# Paired and Single Mutations in an Antibody Fv Against Fumarase D

The target is Fumarase D from Budviciaceae; the sequence shown may be one domain of it.

Target: MASAKEAIQQIIGEMVVKLCDKNLPIDRQSIIEKLLRVISKEAEGSERSRIATMALESLNRAEAKV

Starting design, VH (H:) then VL (L:), each chain numbered sequentially: VH: QVQLVQSGAEVKKPGASVKVSCKASGYTFTDYVLGWFRQAPGQGLEWIGDIALFLGQANYNEIFKGKATMTADTSTNTAYMELSSLRSEDTAVYYCSRLPAPRGFAYWGQGTLVTVSS VL: DIQMTQRPDSLSASVGDRVTMSCKSSQSIYYGSLYNNALTWYQQKPGQPPKLLIYWTDKRASGVPDRFSGSGSGTDFTFTISSLQPEDIATYYCQNRQGNTFTFGQGTKVEIK

Co-folded model of the target and the binder:
Amino acid sequence: MASAKEAIQQIIGEMVVKLCDKNLPIDRQSIIEKLLRVISKEAEGSERSRIATMALESLNRAEAKV
Amino acid sequence: QVQLVQSGAEVKKPGASVKVSCKASGYTFTDYVLGWFRQAPGQGLEWIGDIALFLGQANYNEIFKGKATMTADTSTNTAYMELSSLRSEDTAVYYCSRLPAPRGFAYWGQGTLVTVSS
Amino acid sequence: DIQMTQRPDSLSASVGDRVTMSCKSSQSIYYGSLYNNALTWYQQKPGQPPKLLIYWTDKRASGVPDRFSGSGSGTDFTFTISSLQPEDIATYYCQNRQGNTFTFGQGTKVEIK
């Protein structure tokens, strides 16, 4: 099974690809918005919702260092 | 069902240390952020810090750096918060909490009263 | 750092009254176009841990009665109990998150006349 780190990287990469496909800016905020859309569509507690939430948490913690 | 069960009340003298435990059950311990908070008698809530277990990363409120130490034992699903150099103003109820998922479940331990008096 | 100021510090109302309290942040709180987030409301009764009522400014947590609601954006947030019940006697806290920092308001104590 993929590690939590690998799963987080994969979903963030997926958000980046979606932004590219729509010719939209790629930045921390736009990735957060895409992750929020994933979370809003998924059942609470689903694997995808948990992974998206962990990715969101990782981005939140990165803000404090920038 | 998610549960966070904390260790019992402690009475300490100034200058001592205390280590509060928080045993988690009913969820995947390493997939969440676990936070520590305190509440002095008659006062509001104060964030001490948290640990993102899936990142192996802890963050502390600046005023608790050097005073609080958070650790976790994934083999027992237990988190720990140690507070050093206790003073009377450290008298408070200490809580662990699993931080909210985006859909708003926050789970709190029952609290651990730490009393610091001579 | 973001400061959270709640008003009033305390209030007293009758059963059935509409109760409103505010939470003001020192900086704008914004998390994305779908949700204003990081603003959470808790209920705390004496001798108990806080209980989550509202997350993401206006989303009710599971099992929370619909008389509880939240609203707001930017720096100004409001929590409302549409019809105060005896079991709603508690202190209510707002809580903000920005990045990895958590800040609580000082609380609003609600009592029954």

All structures and binding effects reported here are computed predictions, and none has been measured.

## D to E at position H:31 and N to Y at position H:59

The first candidate carries two heavy-chain mutations. In CDR-H1, H:D31 forms a salt bridge with target R50 and packs against M54. In CDR-H2, H:N59 makes only marginal contact with R61. The sequence containing both mutations is predicted to bind the target more tightly, and it becomes the current lead. H:E31 keeps the salt bridge and now also packs along R50, while H:Y59 packs on R61, where H:A52 no longer does. The larger side chains probably cover more of the two arginines, but the pair does not show which mutation matters more.

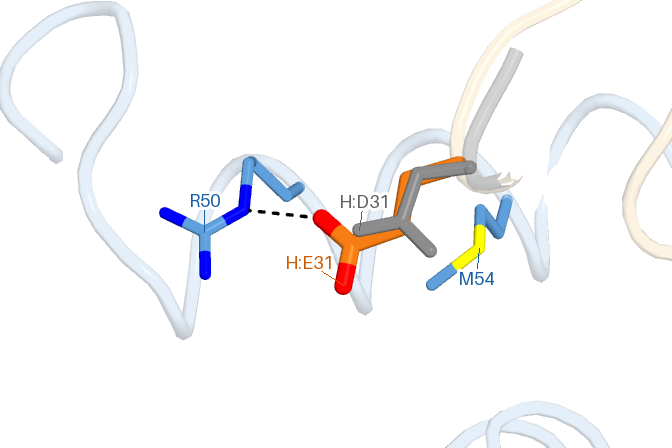
D to E at position H:31, with the old side chain gray, the new one orange, and target R50 and M54 blue. Throughout, dashed lines are the polar contacts of just the one model drawn; some don't hold up in repeat predictions, and the text doesn't count them.

## L to S at position H:55 and R to K at position L:97

H:L55, in CDR-H2, packs on target S58. L:R97, in CDR-L3, forms a salt bridge with E57 while sitting close to the like-charged R61. With S at H:55 and K at L:97, the target is predicted to be engaged worse than by the current lead, which is retained. H:S55 has no steady target contact. L:K97 stays near R61 but loses the salt bridge to E57, so the repulsion is no longer offset, a plausible reason for the decline. New contacts from H:A52 and H:Q57 to R61 do not compensate, and the two mutations remain unseparated.

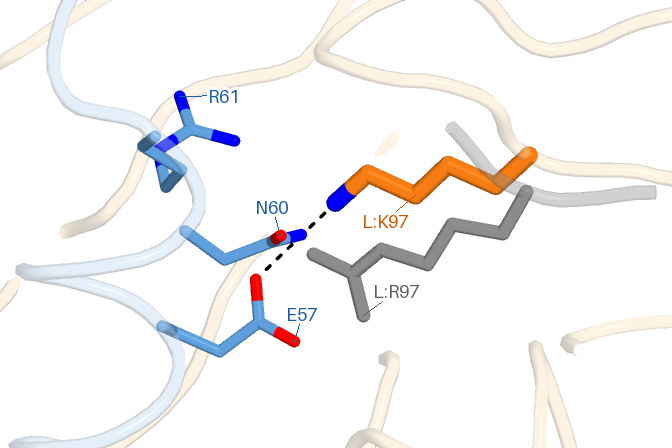
R to K at position L:97, shown with target E57, N60 and R61.

## F to L at position H:54 and P to A at position H:102

H:F54 packs on target M54 and E57 from CDR-H2, and H:P102 packs on I39 from CDR-H3. Note: F to L at H:54 together with P to A at H:102 is expected to weaken the complex with the target severely. The current lead stands. The model no longer places the binder reliably, so the new side chains cannot be assigned contacts. Both replacements are smaller, and the likely cause is lost apolar surface, though either mutation could be chiefly responsible.

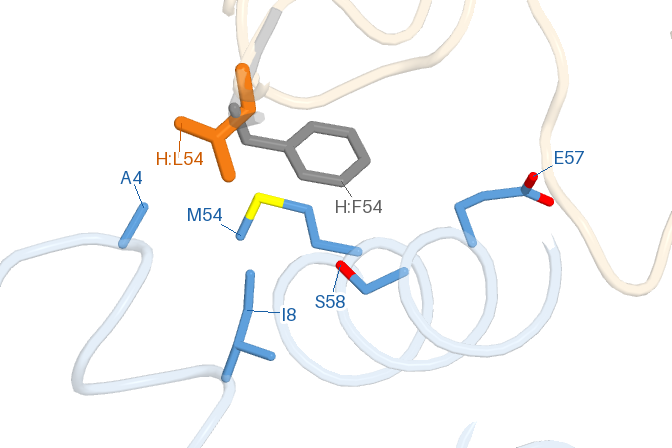
F to L at position H:54, shown with target A4, I8, M54, E57 and S58.

## Y to H at position L:30 and N to D at position L:100

L:Y30, in CDR-L1, has no steady target contact, whereas L:N100, in CDR-L3, packs on target R61. In silico, the two mutations together should not appreciably alter affinity for the target, and neither is carried forward. L:H30 still lacks a steady contact, and L:D100 still packs on R61. The local contacts are thus preserved, which probably explains the small effect. The acidic side chain next to an arginine brings no predicted gain in this pairing.

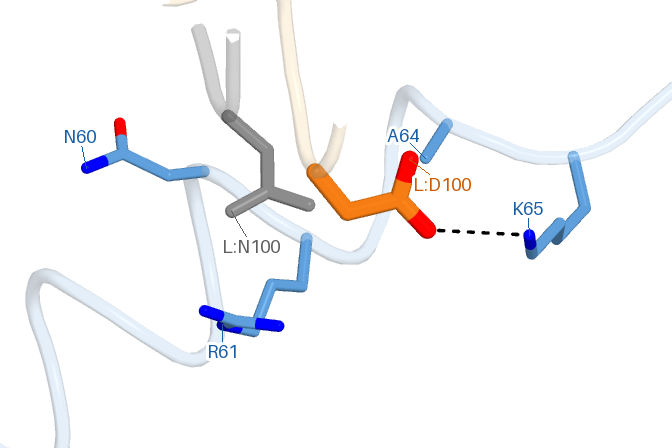
N to D at position L:100, shown with target N60, R61, A64 and K65.

## R to E at position L:97 and G to T at position L:99

This candidate returns to L:R97 and its salt bridge with target E57, and also changes L:G99, which barely reaches N60. The sequence containing both mutations is predicted to bind the target more loosely, so the current lead is unchanged. L:E97 now places a negative charge near the negative E57. L:T99 gains packing on E63, and H:A52 again packs on R61. The swap of attraction for repulsion at L:97 is the likelier cause, although L:T99 may contribute.

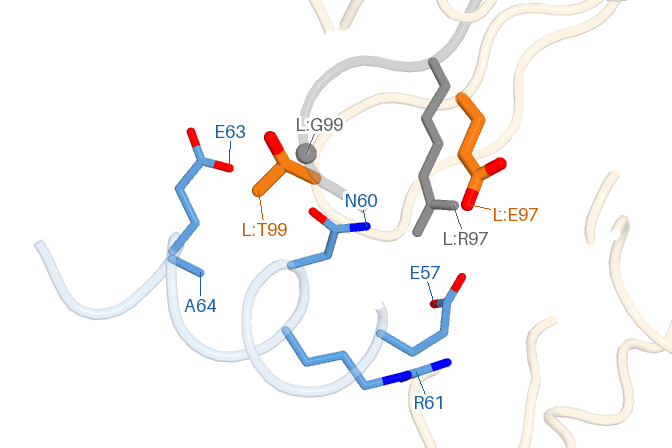
R to E at position L:97 and G to T at position L:99, shown with target E57, N60, R61, E63 and A64.

## P to N at position H:100

A single CDR-H3 mutation is examined here. H:P100 makes only slight contact with target E57. With N at H:100, the target is predicted to be engaged better than by the current lead, and this candidate replaces it. H:N100 forms a hydrogen bond with E44. Nearby, H:L55 now packs on R61, H:A101 on E57 and H:P102 on L36, while H:V33 loses its packing on E57 and H:R103 its hydrogen bond to the backbone of E42. A polar side chain that can pair with acidic E44 is a reasonable explanation, and because the mutation stands alone, the gain belongs to it.

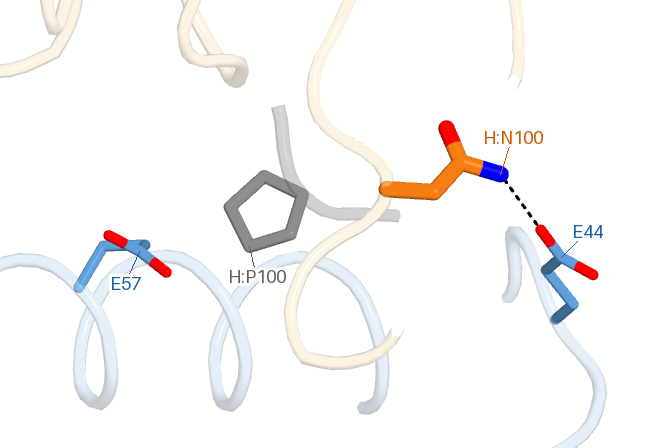
P to N at position H:100, shown with target E44 and E57.

## A to Q at position H:52 and P to W at position H:102

H:A52 lies at the edge of target R61. H:P102 packs on L36, I39 and L56. Note: Q at H:52 together with W at H:102 is expected to weaken the complex with the target severely, and the current lead is kept. H:Q52 does pack on R61, and H:W102 packs on L36, L56 and E57, but contact with I39 disappears. H:L55 also leaves R61. The bulky indole may fit poorly where the compact proline sat, yet the listed contacts do not fully account for so large a drop, and the mutations are not separated.

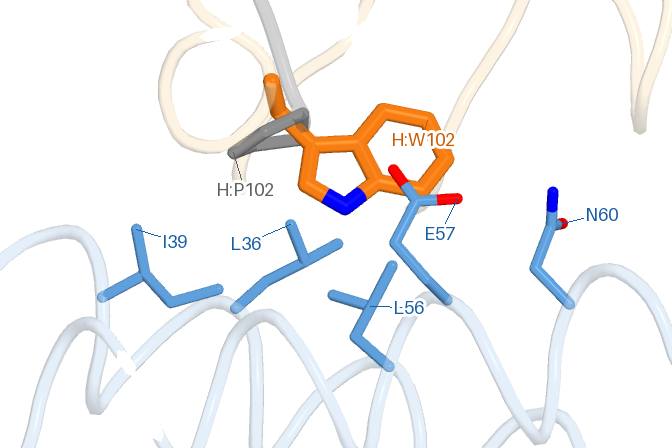
P to W at position H:102, shown with target L36, I39, L56, E57 and N60.

## L to V at position H:99

H:L99, in CDR-H3, lies at the margin of target E57 and R61. In silico, L to V at this position should lower affinity for the target, and the current lead persists. H:V99 touches only E57, and lightly. H:E31 no longer packs on R50, nor H:L55 on R61, while H:V33 regains E57 and H:R103 hydrogen-bonds to the backbone of I39. The shorter side chain may support the loop less well, but the mixed contact changes do not settle the matter.

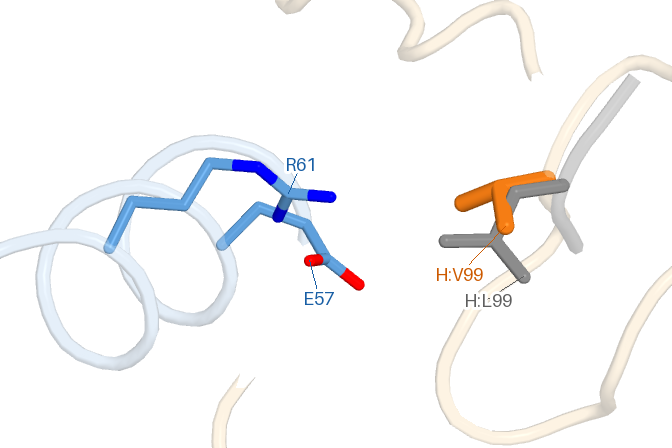
L to V at position H:99, shown with target E57 and R61.

## L to H at position H:55

H:L55 packs on target S58 and R61 in the current lead. The sequence containing H at this position is predicted to bind the target more loosely, and the mutation is not retained. H:H55 packs on S58 and adds a hydrogen bond to it, but the packing on R61 is gone. The salt bridge between H:R103 and E44 is also lost, as is the packing of L:L34 on L36. The new polar contact apparently does not repay the lost apolar one.

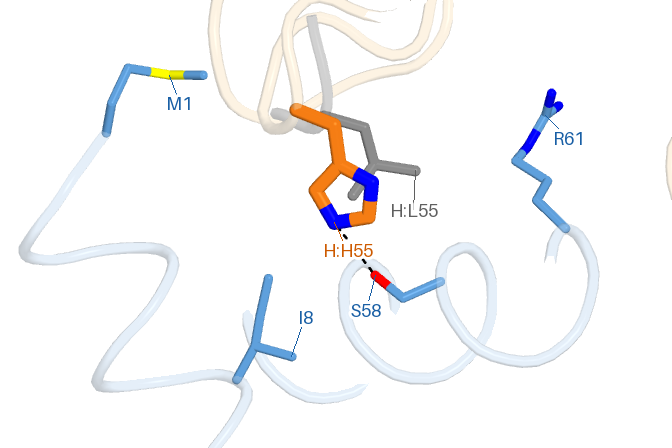
L to H at position H:55, shown with target M1, I8, S58 and R61.

## F to N at position H:54 and R to Q at position L:97

Two previously varied positions change together. H:F54 packs on target M54 and E57, and L:R97 forms its salt bridge with E57. With N at H:54 and Q at L:97, the target is predicted to be engaged far worse than by the current lead, which remains in place. No dependable placement of the binder emerges, so new contacts cannot be read. The candidate gives up an aromatic ring and a positive charge at once, and losing both probably hurts, but their shares are unknown.

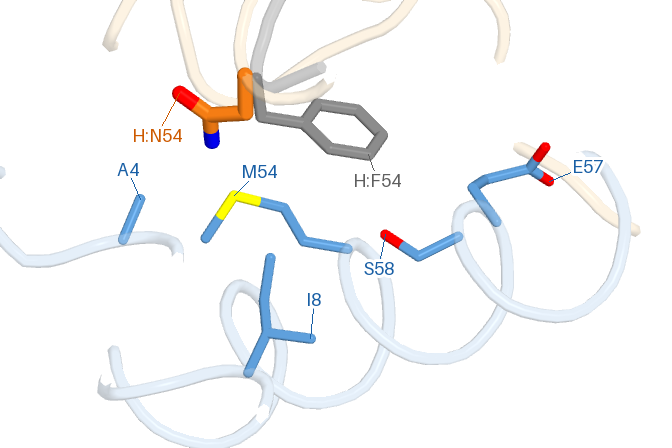
F to N at position H:54, with the variant laid onto the earlier design's pose, near target A4, I8, M54, E57 and S58.

## V to L at position H:33 and N to L at position L:100

H:V33, in CDR-H1, and L:N100, in CDR-L3, both pack on target R61. Note: the two leucines together are expected to weaken the complex with the target, so neither is adopted. L:L100 spreads its packing over N60, R61 and A64, but H:L33 only grazes E57 and R61. Elsewhere, H:Y59 loses R61, H:P102 loses L56 and L:Y35 loses L36. The added bulk may disturb neighboring contacts, though the pair does not reveal which leucine is responsible.

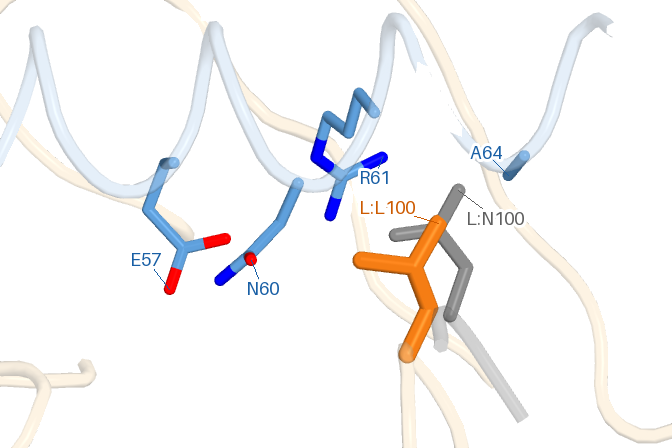
N to L at position L:100, shown with target E57, N60, R61 and A64.

## G to D at position H:56 and A to G at position H:101

H:G56, in CDR-H2, has no steady target contact, and H:A101, in CDR-H3, packs on target E57. In silico, the two mutations together should raise affinity for the target, and both enter the new current lead. The contacts do not explain why. H:D56 still has no steady partner, H:G101 only brushes T53 and E57, H:L55 loses R61, and L:S33 loses the hydrogen bond from its backbone to E33. The gain cannot be assigned to either mutation.

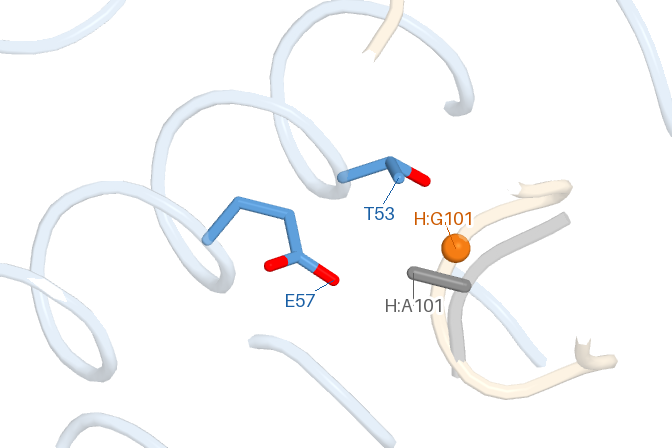
A to G at position H:101, shown with target T53 and E57.

## G to Y at position H:101

The newly placed H:G101, lightly touching target T53 and E57, is changed alone. The sequence containing Y at this position is predicted to bind the target more loosely, and G is kept in the current lead. H:Y101 packs on L56, but H:P102 no longer does, while H:L55 regains R61. The large ring appears to take over a surface that H:P102 already uses, rather than adding to it.

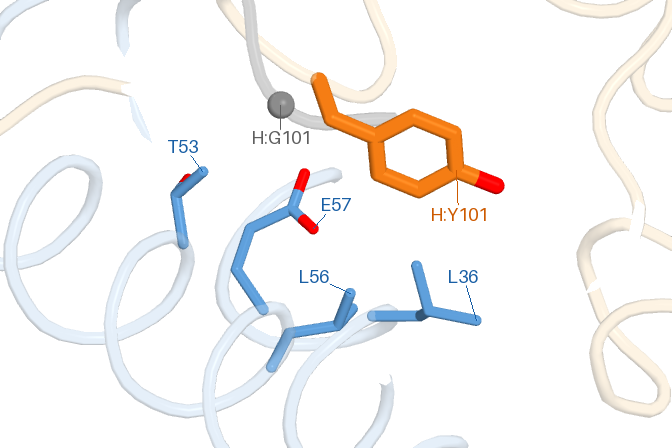
G to Y at position H:101, shown with target L36, T53, L56 and E57.

## Y to L at position L:35 and F to L at position L:102

L:Y35, in CDR-L1, hydrogen-bonds to target N60, and L:F102, in CDR-L3, sits at the edge of R61. With both leucines in place, the target is predicted to be engaged worse than by the current lead, which is retained. Neither new side chain has a steady target contact, although H:A52 packs on R61. Leucine's side chain cannot form the hydrogen bond that tyrosine makes, a likely factor, but the contribution of L:F102 is not isolated.

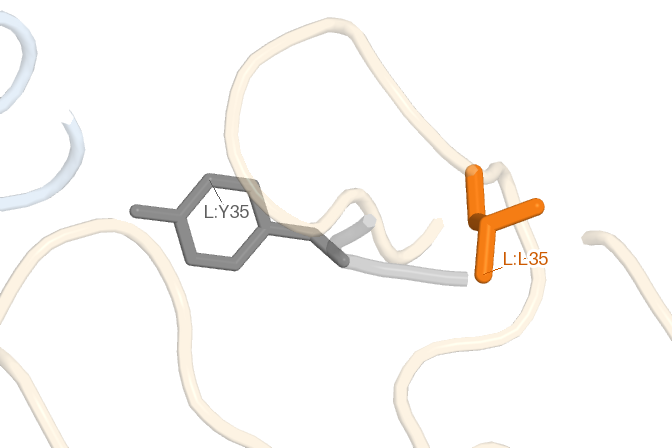
Y to L at position L:35, with the old binder laid onto the new pose and no target residue close enough to be drawn.

## F to N at position H:54 and L to F at position L:34

H:F54 packs on target M54 and E57, and L:L34, in CDR-L1, packs on L36. Note: N at H:54 together with F at L:34 is expected to weaken the complex with the target, and the current lead is unchanged. H:N54 keeps M54 but loses E57, and L:F34 barely meets E33. H:L55 gains R61, and H:R103 hydrogen-bonds to the backbone of I39. The smaller, polar N probably covers less of the target than F, though the light-chain mutation may also weigh in.

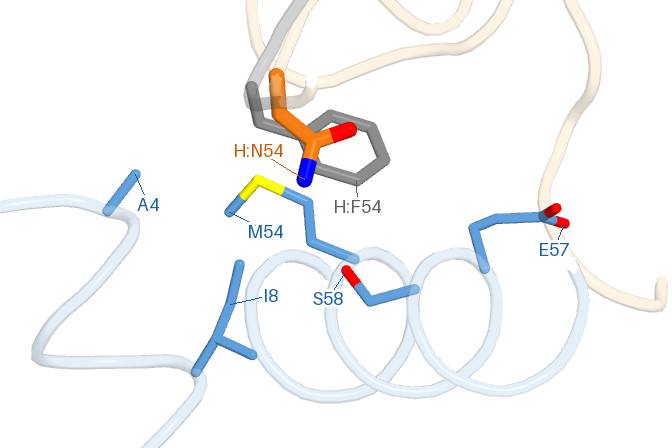
F to N at position H:54, shown with target A4, I8, M54, E57 and S58.

## Y to N at position H:59 and G to L at position H:101

H:Y59 packs on target R61 and A64, while H:G101 makes light contact with T53 and E57. In silico, the two mutations together should lower affinity for the target, so the current lead keeps Y and G. H:N59 retains only a marginal touch on R61. H:L101 packs on L56 and E57, but H:P102 loses both I39 and L56, and H:V33 loses R61. Bulk at H:101 again coincides with lost H:P102 packing, a plausible cause alongside the smaller residue at H:59.

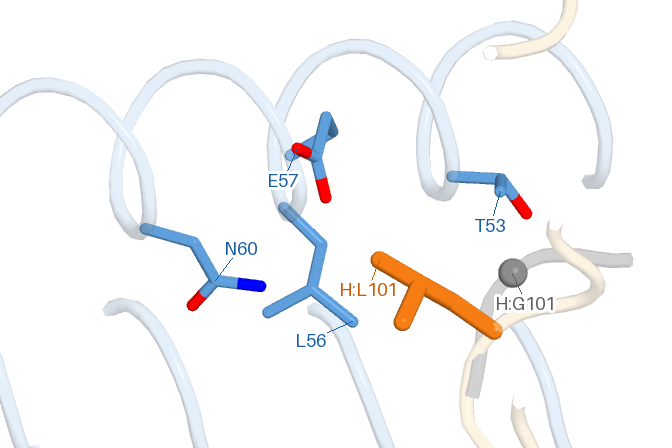
G to L at position H:101, shown with target T53, L56, E57 and N60.

## L to D at position L:34

L:L34 packs on target L36 and is changed alone. The sequence containing D at this position is predicted to bind the target with about the same tightness, and the mutation is not carried forward. L:D34 has no steady target contact. The packing on L36 therefore seems to contribute little, perhaps because other binder residues also cover that leucine.

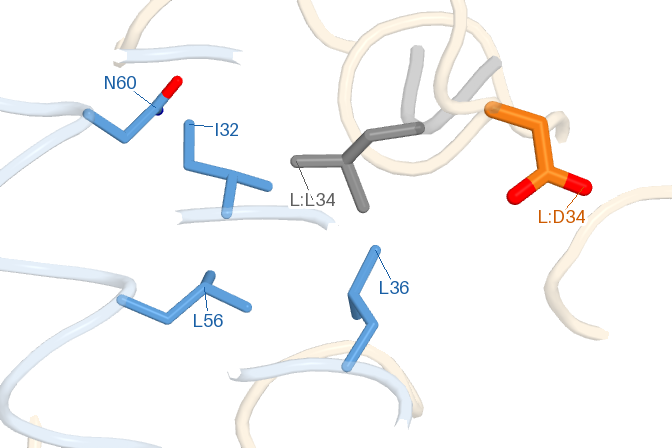
L to D at position L:34, shown with target I32, L36, L56 and N60.

## Final design

The best design overall is the last current lead, with E at H:31, Y at H:59, N at H:100, D at H:56 and G at H:101. It is predicted to bind far better than the starting design, through an interface modelled with moderate confidence.

Final design, VH then VL: VH: QVQLVQSGAEVKKPGASVKVSCKASGYTFTEYVLGWFRQAPGQGLEWIGDIALFLDQAYYNEIFKGKATMTADTSTNTAYMELSSLRSEDTAVYYCSRLNGPRGFAYWGQGTLVTVSS VL: DIQMTQRPDSLSASVGDRVTMSCKSSQSIYYGSLYNNALTWYQQKPGQPPKLLIYWTDKRASGVPDRFSGSGSGTDFTFTISSLQPEDIATYYCQNRQGNTFTFGQGTKVEIK

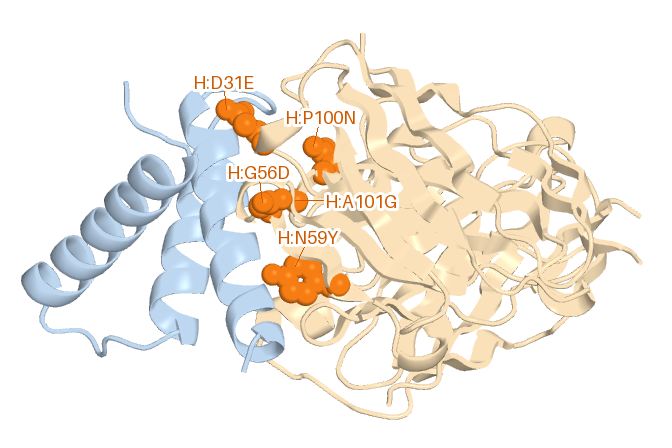
The whole final complex, with the target pale blue, the binder pale orange, and the side chains that differ from the start as orange spheres.

## What this target favors in a binder

The predictions favor an apolar center framed by matched charges. At H:54, an aromatic side chain is preferred over target M54 and E57; L and N both fare worse, though always alongside a second mutation. H:55 favors apolar L, since H alone is unfavorable and S is so in a pair. H:102 favors compact P against L36, I39 and L56; A and W each accompany a severe predicted loss, again in pairs.

Around this center, charge and polarity matter. L:97 favors R facing E57, as K, E and Q all appear in weaker candidates, never alone. H:31 favors an acid facing R50, and H:D50, never varied, forms a salt bridge with R61. H:100 favors N near E44, the one gain traced to a single mutation. H:59 appears to favor Y over N near R61, with paired evidence only.

Next to H:P102, position H:101 favors G: Y alone is worse, and L is worse in a pair. H:99 favors L over V. L:34 tolerates D, so packing there looks dispensable, and L:100 accepts D in a neutral pair. The main things to avoid are bulk at H:101, small or polar replacements at H:54, and loss of the positive charge at L:97.